# Reading a nanobody interface on a TusA family sulfurtransferase

The starting design is a 126-residue nanobody set against a TusA family sulfurtransferase from Gammaproteobacteria. All structures and binding effects here are computed, not measured.

Target sequence: MTAPTTVDARGLLCPMPVIRVQDKARGLSSGSRLELLATDAGVHVDVPAWCRVHGHVVKACYEQDGEISMLIELGGALPGNNP

Starting nanobody: EVQLLESGGGLVQAGDSLRLSCAASGRTLSDDLMGWFRQAPGKEREFVAAISGIIDRPYYADSVKGRFTISRDNAKNTVYLQMNSLKPEDTAIYYCAAPKNPIAIKVDRQEDYAYWGQGTQVTVSS

In silico complex, binder last:
């Protein structure tokens, strides 16, 4: 399970990309990887902030022509931190 | 120290194919972005292609889409650029490059790349 799960949030405005990522993360275990696809530049602030609160890490973030790809690695599974 | 070494350049005819290689040392490319740029005489360096090993996602300049394919061999710590249907306007010195870290990189912006190879010449005659 090394391939990341893709969350497509292109065309959505903040906070919707983070909400989509959070919803998908609820079904995944610690160490899982998610790829967020987005076009709203707000994800550069919102997603790292969400990661810090929940113990997740942004491993990579690349952009071409306004399309942002973020790779997120899910962190620890504490009670109440795993939505 | 990160070092990048291009190879595979040469003189070919229009319509031919050529494969460039970029071997890296001092950093594992499997978890990072590697890009190719090119510079024709008298022109600015321009983006050609990039690939992320961690996301497994290629990126291309519009001018090469459908003709060039970027790939990587993690065991050899090497990235390849397969160039098909070459045109005289593809004539350039081709450079491979890598960013310092994988965060907030615009893949086609040369200023986001910190490490650069010496370049390999590709010449396409008409």
């Amino acid at each position: 399970m090394t391939a990341p799960t893709t969350v497509d949030a292109r065309g959505l405005l903040c906070p919707m990309p983070v909400i989509r990522v959070q919803d998908k993360a609820r079904g995944l275990s610690s160490g899982s990887r998610l790829e967020l696809l987005a076009t709203d530049a707000g994800v550069h602030v919102d997603v790292p902030a969400w990661c810090r609160v929940h113990g997740h890490v942004v491993k990579a973030c690349y952009e071409q022509d306004g399309e942002i790809s973020m790779l997120i690695e899910l962190g620890g599974a504490l009670p109440g931190n795993n939505p | 120290e990160v070092q990048l070494l291009e190879s595979g350049g040469g003189l070919v005819q229009a319509g031919d194919s050529l494969r460039l290689s970029c071997a890296a040392s001092g950093r594992t490319l499997s978890d990072d972005l590697m890009g190719w740029f090119r510079q024709a005489p008298g022109k600015e360096r321009e983006f050609v292609a990039a690939i992320s090993g961690i996301i497994d996602r290629p990126y291309y300049a519009d001018s090469v889409k459908g003709r060039f394919t970027i790939s990587r061999d993690n065991a050899k710590n090497t990235v390849y650029l397969q160039m098909n249907s070459l045109k005289p306007e593809d004539t350039a010195i081709y450079y491979c490059a890598a960013p310092k870290n994988p965060i907030a990189i615009k893949v086609d912006r040369q200023e986001d790349y910190a490490y650069w190879g010496q370049g390999t010449q590709v010449t396409v005659s008409s």

Residues are numbered sequentially along each chain, without an antibody numbering scheme, and every substitution is in the nanobody.

The nanobody's CDR3 loop lies along a target strand, making backbone hydrogen bonds to Cys61 and Glu63. Side chains from all three CDRs gather around the target's Tyr62. CDR2 also reaches the target's Leu71 and forms a salt bridge with its Glu35.

## Step 1: L33V, P102S and D108E

Leu33 rests on target Tyr62. Pro102 touches target Ala60 and Tyr62 and bonds to the Cys61 backbone, while Asp108 sits near the like-charged target Asp65. Does binding go up, go down or stay flat?

Prediction: Down.

Val33 and Ser102 keep those contacts, and serine adds a hydrogen bond to Tyr62. Glu108 reaches target Gln64 but remains near Asp65. The contacts don't explain the loss, though a shorter side chain at 33 may fit less snugly.

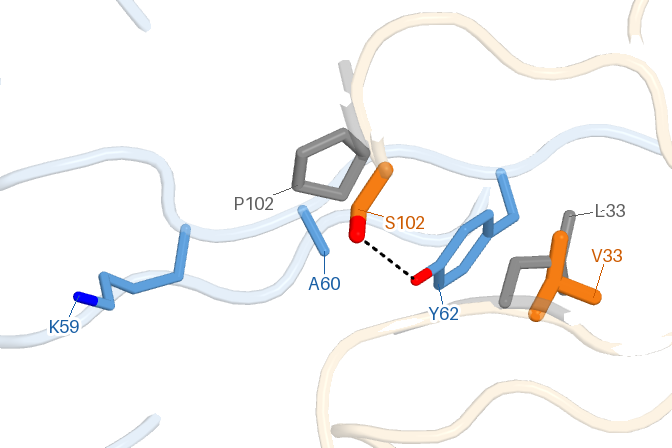
P102S and L33V near target Lys59, Ala60 and Tyr62, with old side chains gray, new ones orange and target residues blue. Here and below, any dashes link polar atoms that lie close in one sampled model; some don't hold up in repeat predictions, and the text doesn't count them.

## Step 2: S52D, I55L and K106N

Ser52 touches target Tyr62, Ile55 lies against target Glu35, Tyr62 and Leu71, and Lys106 meets target Glu63. With these substitutions, would binding stay the same?

Prediction: No, it would decrease.

Leu55 shifts to target Pro4 and Glu35, and Asn106 only grazes Glu63, although Asp108 gains a hydrogen bond to target Gln64. Asp52 still touches Tyr62. Adding a negative charge and removing a positive one may suit this acidic surface poorly.

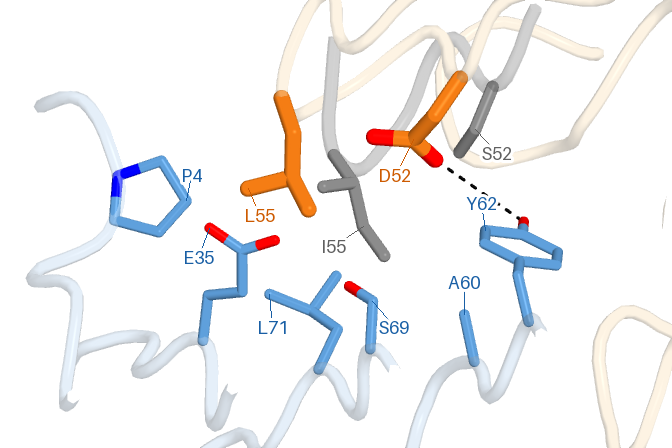
I55L and S52D with target Pro4, Glu35, Tyr62 and Leu71.

## Step 3: L33G, I55T and R57Q

Leu33 and Ile55 both contact target Tyr62, and Arg57 forms the salt bridge to target Glu35. Do these substitutions loosen the hold?

Prediction: Yes, greatly.

Gly33 hardly reaches Tyr62, Thr55 moves to target Pro4 and Glu35, and Gln57 finds no lasting partner. Ile103 also leaves target Ala60. Lost packing and the lost charge pair could both contribute.

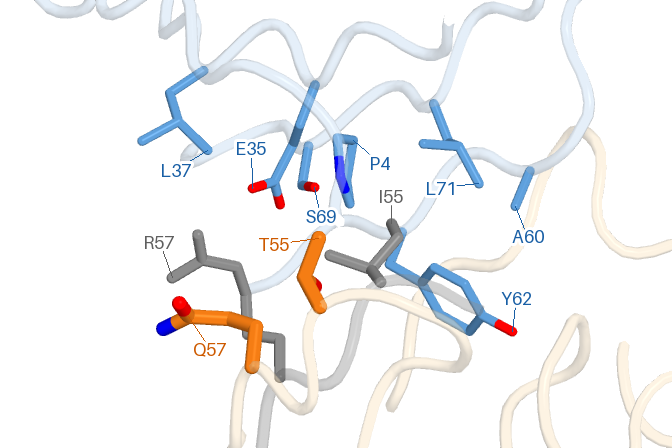
I55T and R57Q with target Pro4, Glu35, Leu37 and Tyr62.

## Step 4: I105R and D108N

Ile105 packs against target Tyr62 and bonds to the backbones of Cys61 and Glu63. Asp108 neighbours target Asp65. Should we expect binding to be left intact, or changed?

Prediction: Changed, much for the worse.

Arg105 touches target His44 and keeps only the Glu63 backbone link. Pro102 loses its contacts, Asn108 has no steady partner, and Ile54 picks up Tyr62. Disrupted strand pairing probably outweighs any relief from removing the charge at 108.

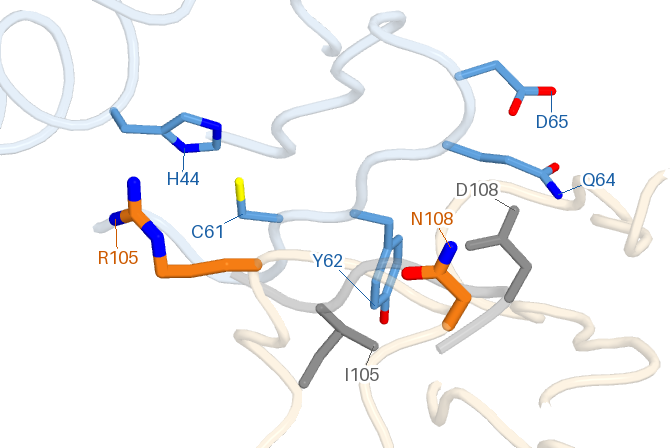
I105R and D108N with target His44, Cys61, Tyr62 and Asp65.

## Step 5: L33R

Leu33 offers a compact hydrophobic surface to target Tyr62. With arginine there, is binding up, down or flat?

Prediction: Sharply down.

The new arginine still touches Tyr62, and Arg57 gains target Leu37, but Pro102 leaves Tyr62 and Ile103 leaves target Ala60. A long, charged side chain here seems to unsettle the neighbouring CDR3.

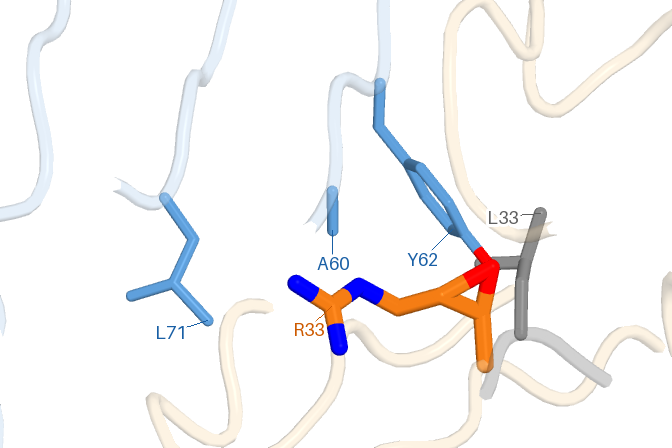
L33R with target Ala60, Tyr62 and Leu71.

## Step 6: A104N

Ala104 meets the target only through backbone hydrogen bonding with Cys61. If asparagine here were the only difference, would binding remain the same?

Prediction: No, it would increase.

Asn104 preserves the backbone pairing and adds a hydrogen bond to His44, on a target helix. Its amide reaches a polar partner that alanine cannot, which plausibly explains the gain. A104N is carried forward in the best design so far.

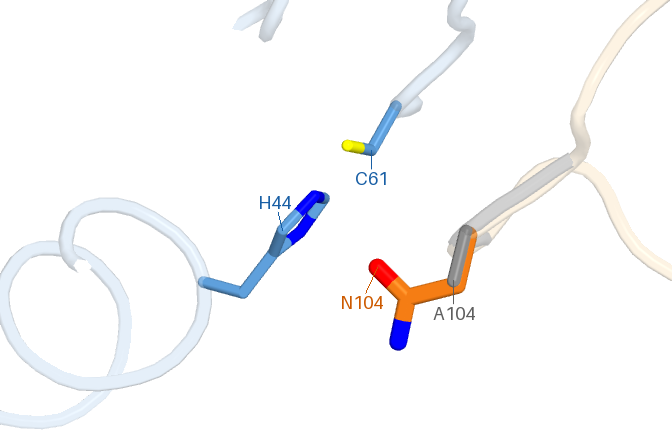
A104N with target His44 and Cys61.

## Step 7: I54T

In the best design so far, Ile54 leans on target Leu71. Does threonine weaken the grip?

Prediction: No, it is about the same.

Thr54 keeps that contact, and Arg57 gains target Leu37. Threonine's branched shape and methyl group apparently suffice. Like the other neutral changes, this one is not retained.

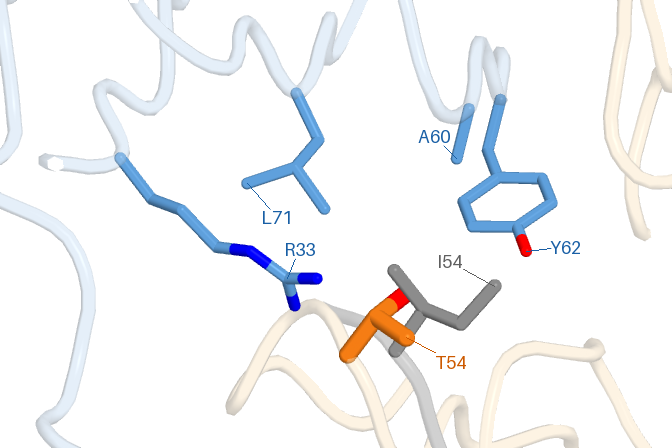
I54T with target Arg33, Ala60, Tyr62 and Leu71.

## Step 8: T28S

Thr28, in CDR1, has no steady contact with the target. Will serine preserve binding or alter it?

Prediction: Binding is essentially preserved.

Ser28 makes no contact either, so the missing methyl group probably goes unnoticed.

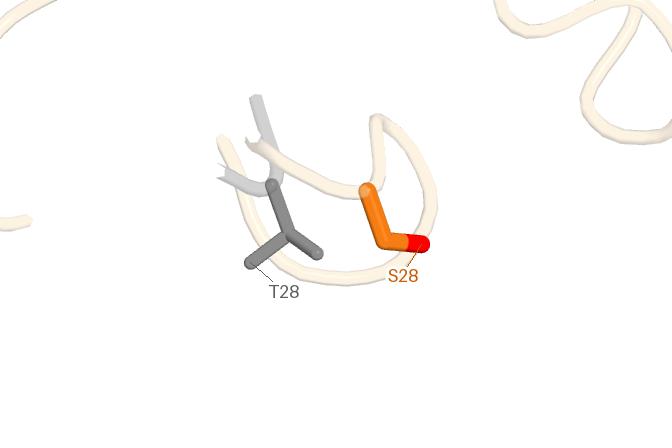
T28S, with no target residue close enough to be drawn.

## Step 9: I54V and Q110A

Ile54 touches target Leu71, while Gln110 has no regular partner on the target. Is binding up, down or flat?

Prediction: Flat.

Val54 still meets Leu71 and Ala110 stays clear, though Ile55 loses target Tyr62. A smaller hydrophobic residue seems adequate at 54.

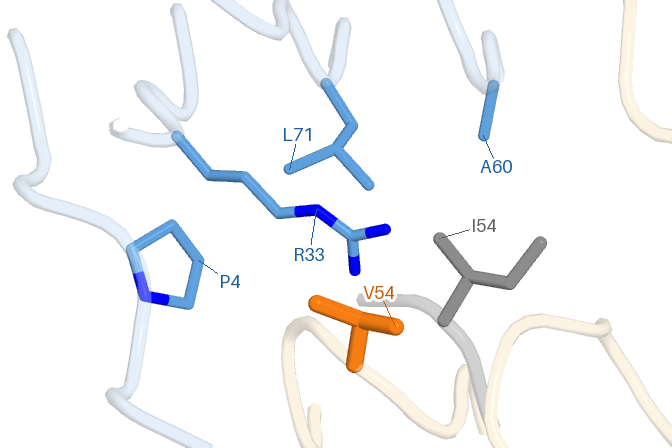
I54V with target Pro4, Arg33, Ala60 and Leu71.

## Step 10: P102H and I103L

Pro102 contacts target Ala60, Cys61 and Tyr62, and Ile103 covers target Val58 and Ala60. Would binding be the same after both substitutions?

Prediction: Yes, roughly the same.

His102 gives up Tyr62 but keeps Ala60 and the Cys61 backbone bond. Leu103 covers the same hydrophobic patch as isoleucine. The preserved backbone pairing may matter more than the proline ring.

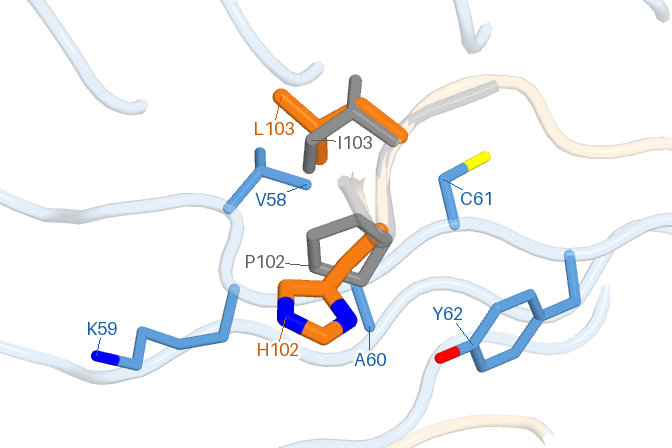
P102H and I103L with target Val58, Ala60, Cys61 and Tyr62.

## Step 11: K106H

Lys106 lies against target Glu63. Does histidine reduce the hold?

Prediction: No, the hold is little affected.

His106 also lies against Glu63. Histidine is mostly uncharged at neutral pH, so a full positive charge appears optional here.

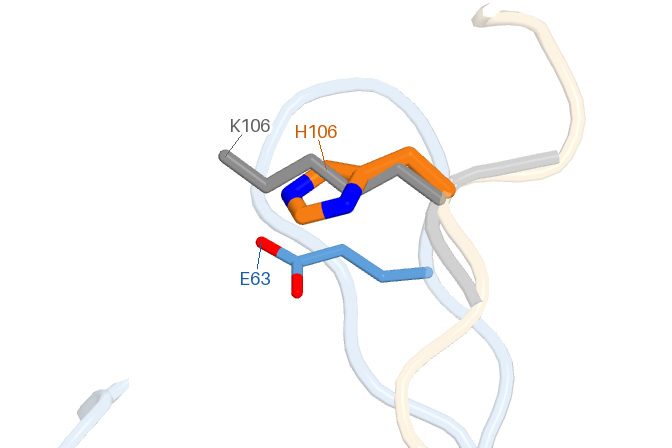
K106H beside target Glu63.

## Step 12: L33W

Leu33 sits against the ring of target Tyr62. Should tryptophan leave binding intact, or change it?

Prediction: Change it, for the worse.

Trp33 touches Tyr62, but Val107 loses its packing against target Tyr62 and Glu63. As with arginine, extra bulk seems to come at CDR3's expense.

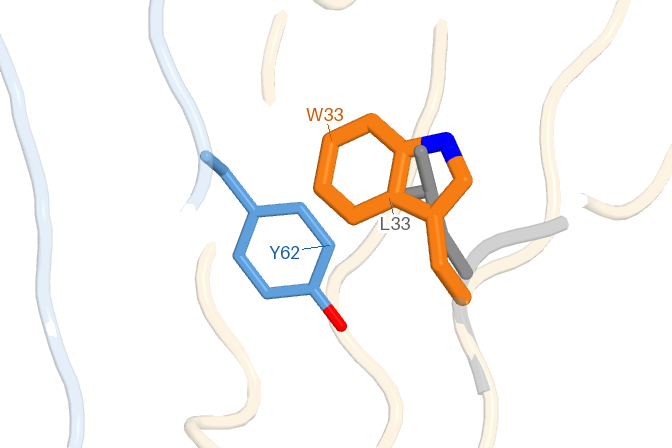
L33W beside target Tyr62.

## Step 13: D31V and K106R

Asp31 has no stable target contact, and Lys106 touches target Glu63. Does binding rise, fall or stay level?

Prediction: It rises.

Val31 stays off the target and Arg106 keeps Glu63. Elsewhere, Asp32 gains a hydrogen bond to target Tyr62 and Ile54 reaches target Ala60. CDR1 may be settling into a better position, but neither substitution can be credited alone. Both are carried forward.

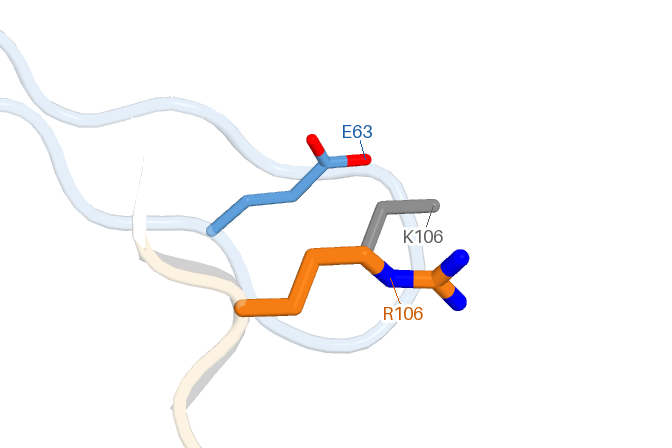
K106R beside target Glu63.

## Step 14: I54V and I103L

Ile54 now touches target Ala60 and Leu71, and Ile103 rests on target Val58 and Ala60. If these were the only differences, would binding hold steady?

Prediction: Yes, more or less.

Val54 keeps only Leu71, while Leu103 retains both partners. These conservative swaps seem to leave enough hydrophobic surface in place.

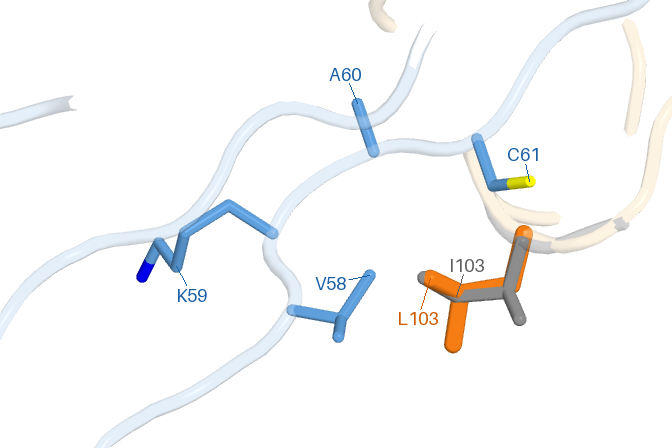
I103L with target Val58, Lys59, Ala60 and Cys61.

## Step 15: I54L and Y59R

Ile54 contacts target Ala60 and Leu71, and Tyr59 packs against target Gln64. Does this pair weaken binding?

Prediction: No, it is about unchanged.

Leu54 keeps Leu71, and Arg59 merely brushes target Gln64 and Ser69. The tyrosine's packing appears dispensable, at least in this combination.

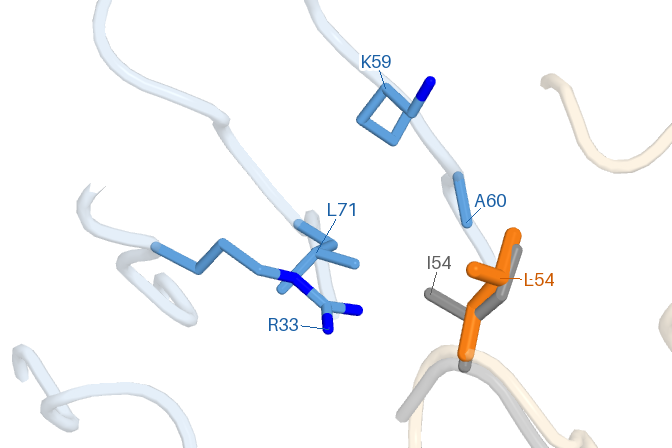
I54L with target Arg33, Lys59, Ala60 and Leu71.

## Step 16: I55A, D56G and I103L

Ile55 contacts target Ala60, Tyr62, Ser69 and Leu71. Asp56 has no steady partner, and Ile103 covers target Val58 and Ala60. Should we expect binding to stay intact, or change?

Prediction: It changes for the better.

Ala55 only skims target Pro4 and Glu35, Gly56 makes no contact, and Leu103 keeps the same partners. Ile54 trades target Ala60 for Arg33, Arg57 gains target Leu37, and Asn104 loses its bond to target His44.

These contacts don't readily explain the gain. I103L appeared in neutral variants before, which hints at CDR2, where glycine may ease the turn and removes a negative charge. All three substitutions are carried forward.

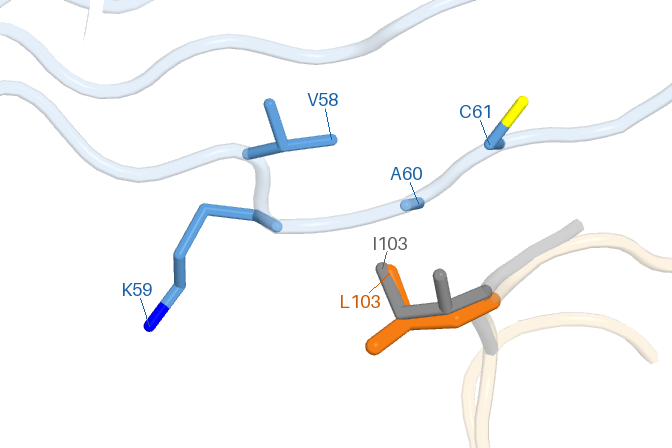
I103L against target Val58, Lys59, Ala60 and Cys61.

## Step 17: P102Q

Pro102 packs against target Ala60 and Tyr62 and pairs with the Cys61 backbone. With glutamine, is binding up, down or flat?

Prediction: Flat.

Gln102 keeps Ala60 and Cys61 and replaces the Tyr62 packing with a hydrogen bond, while Ala55 settles against target Glu35. The exchange looks about even.

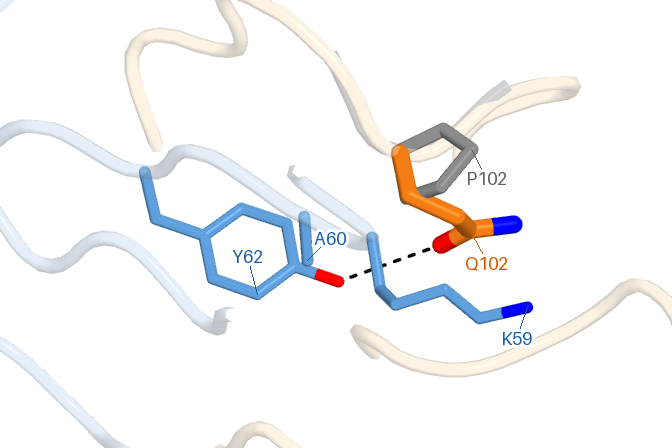
P102Q with target Lys59, Ala60 and Tyr62.

## Step 18: L33W and R57M

Leu33 now both packs against target Tyr62 and hydrogen-bonds to it through its backbone. Arg57 touches target Leu37 and forms the Glu35 salt bridge. Would binding stay the same with both replaced?

Prediction: No, it would fall steeply.

The complex cannot be modelled reliably, so the new contacts are unknown. L33W was already unfavourable alone in an earlier design, and methionine cannot form a salt bridge, which may compound the damage.

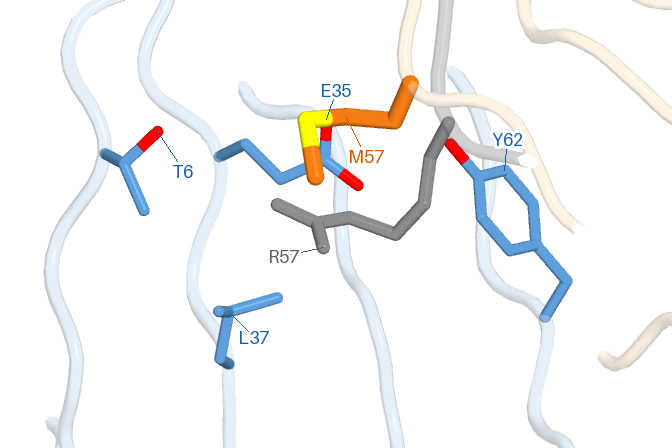
R57M with target Thr6, Glu35, Leu37 and Tyr62.

## Step 19: D32R

Asp32 lies against target Tyr62 and hydrogen-bonds to it. Does arginine loosen the hold?

Prediction: Yes, the hold is reduced.

Arg32 finds no lasting contact. Leu33 loses its backbone bond to Tyr62 and Pro102 loses its packing there. New contacts from Ile54 to target Pro4 and from Pro102 to target Lys59 apparently cannot compensate.

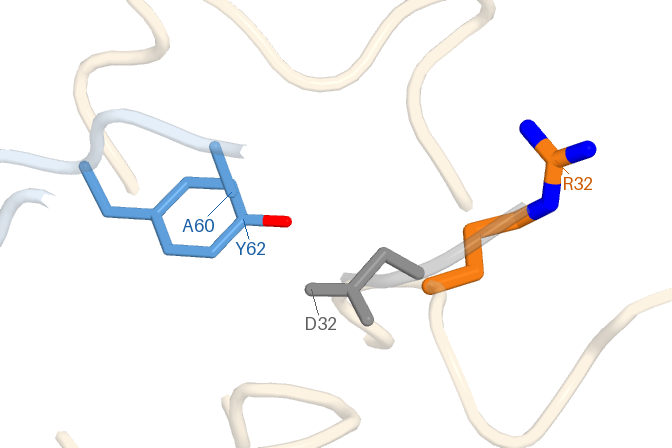
D32R with target Ala60 and Tyr62.

## The final design

The best design overall comes from step 16 and carries D31V, I55A, D56G, I103L, A104N and K106R. It is predicted to bind far better than the start, with a confidently modelled interface.

Final nanobody: EVQLLESGGGLVQAGDSLRLSCAASGRTLSVDLMGWFRQAPGKEREFVAAISGIAGRPYYADSVKGRFTISRDNAKNTVYLQMNSLKPEDTAIYYCAAPKNPLNIRVDRQEDYAYWGQGTQVTVSS

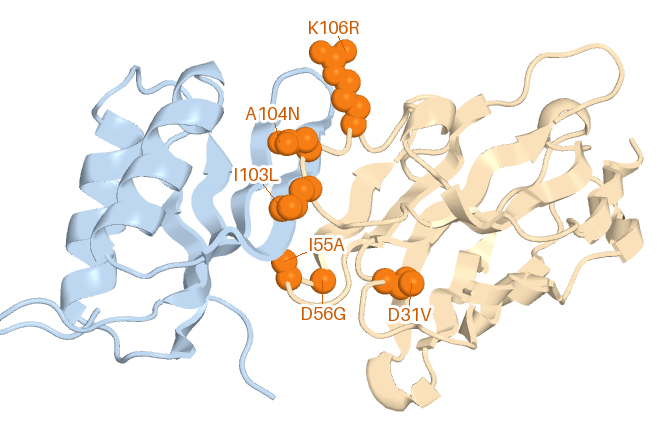
The final complex, with the target pale blue, the nanobody pale orange and side chains that differ from the start as orange spheres.

## What this target wants from a binder

The predictions favor a CDR3 that pairs its backbone with target Cys61 and Glu63 through positions 102, 104, 105 and 107. They favor hydrophobic side chains alongside: leucine or isoleucine at 103 over target Val58 and Ala60, and Ile105 and Val107 against target Tyr62. Asparagine beats alanine at 104, although its bond to target His44 does not persist.

Around Tyr62, the predictions favor Asp32 for hydrogen bonding and the medium-sized Leu33 for packing. Every variant that replaces Leu33 fares worse. Arg57 looks worth keeping for its salt bridge to target Glu35, though it is only ever replaced together with Leu33.

There is more freedom at 54, where threonine, valine and leucine all reach target Leu71, and at 102, which accepts histidine or glutamine. The best design pairs small residues at 55 and 56 with Val31 and Arg106, whose separate contributions remain unresolved.

The predictions argue against bulk or positive charge at 33, arginine at 32, and changes that pull CDR3 off the target strand.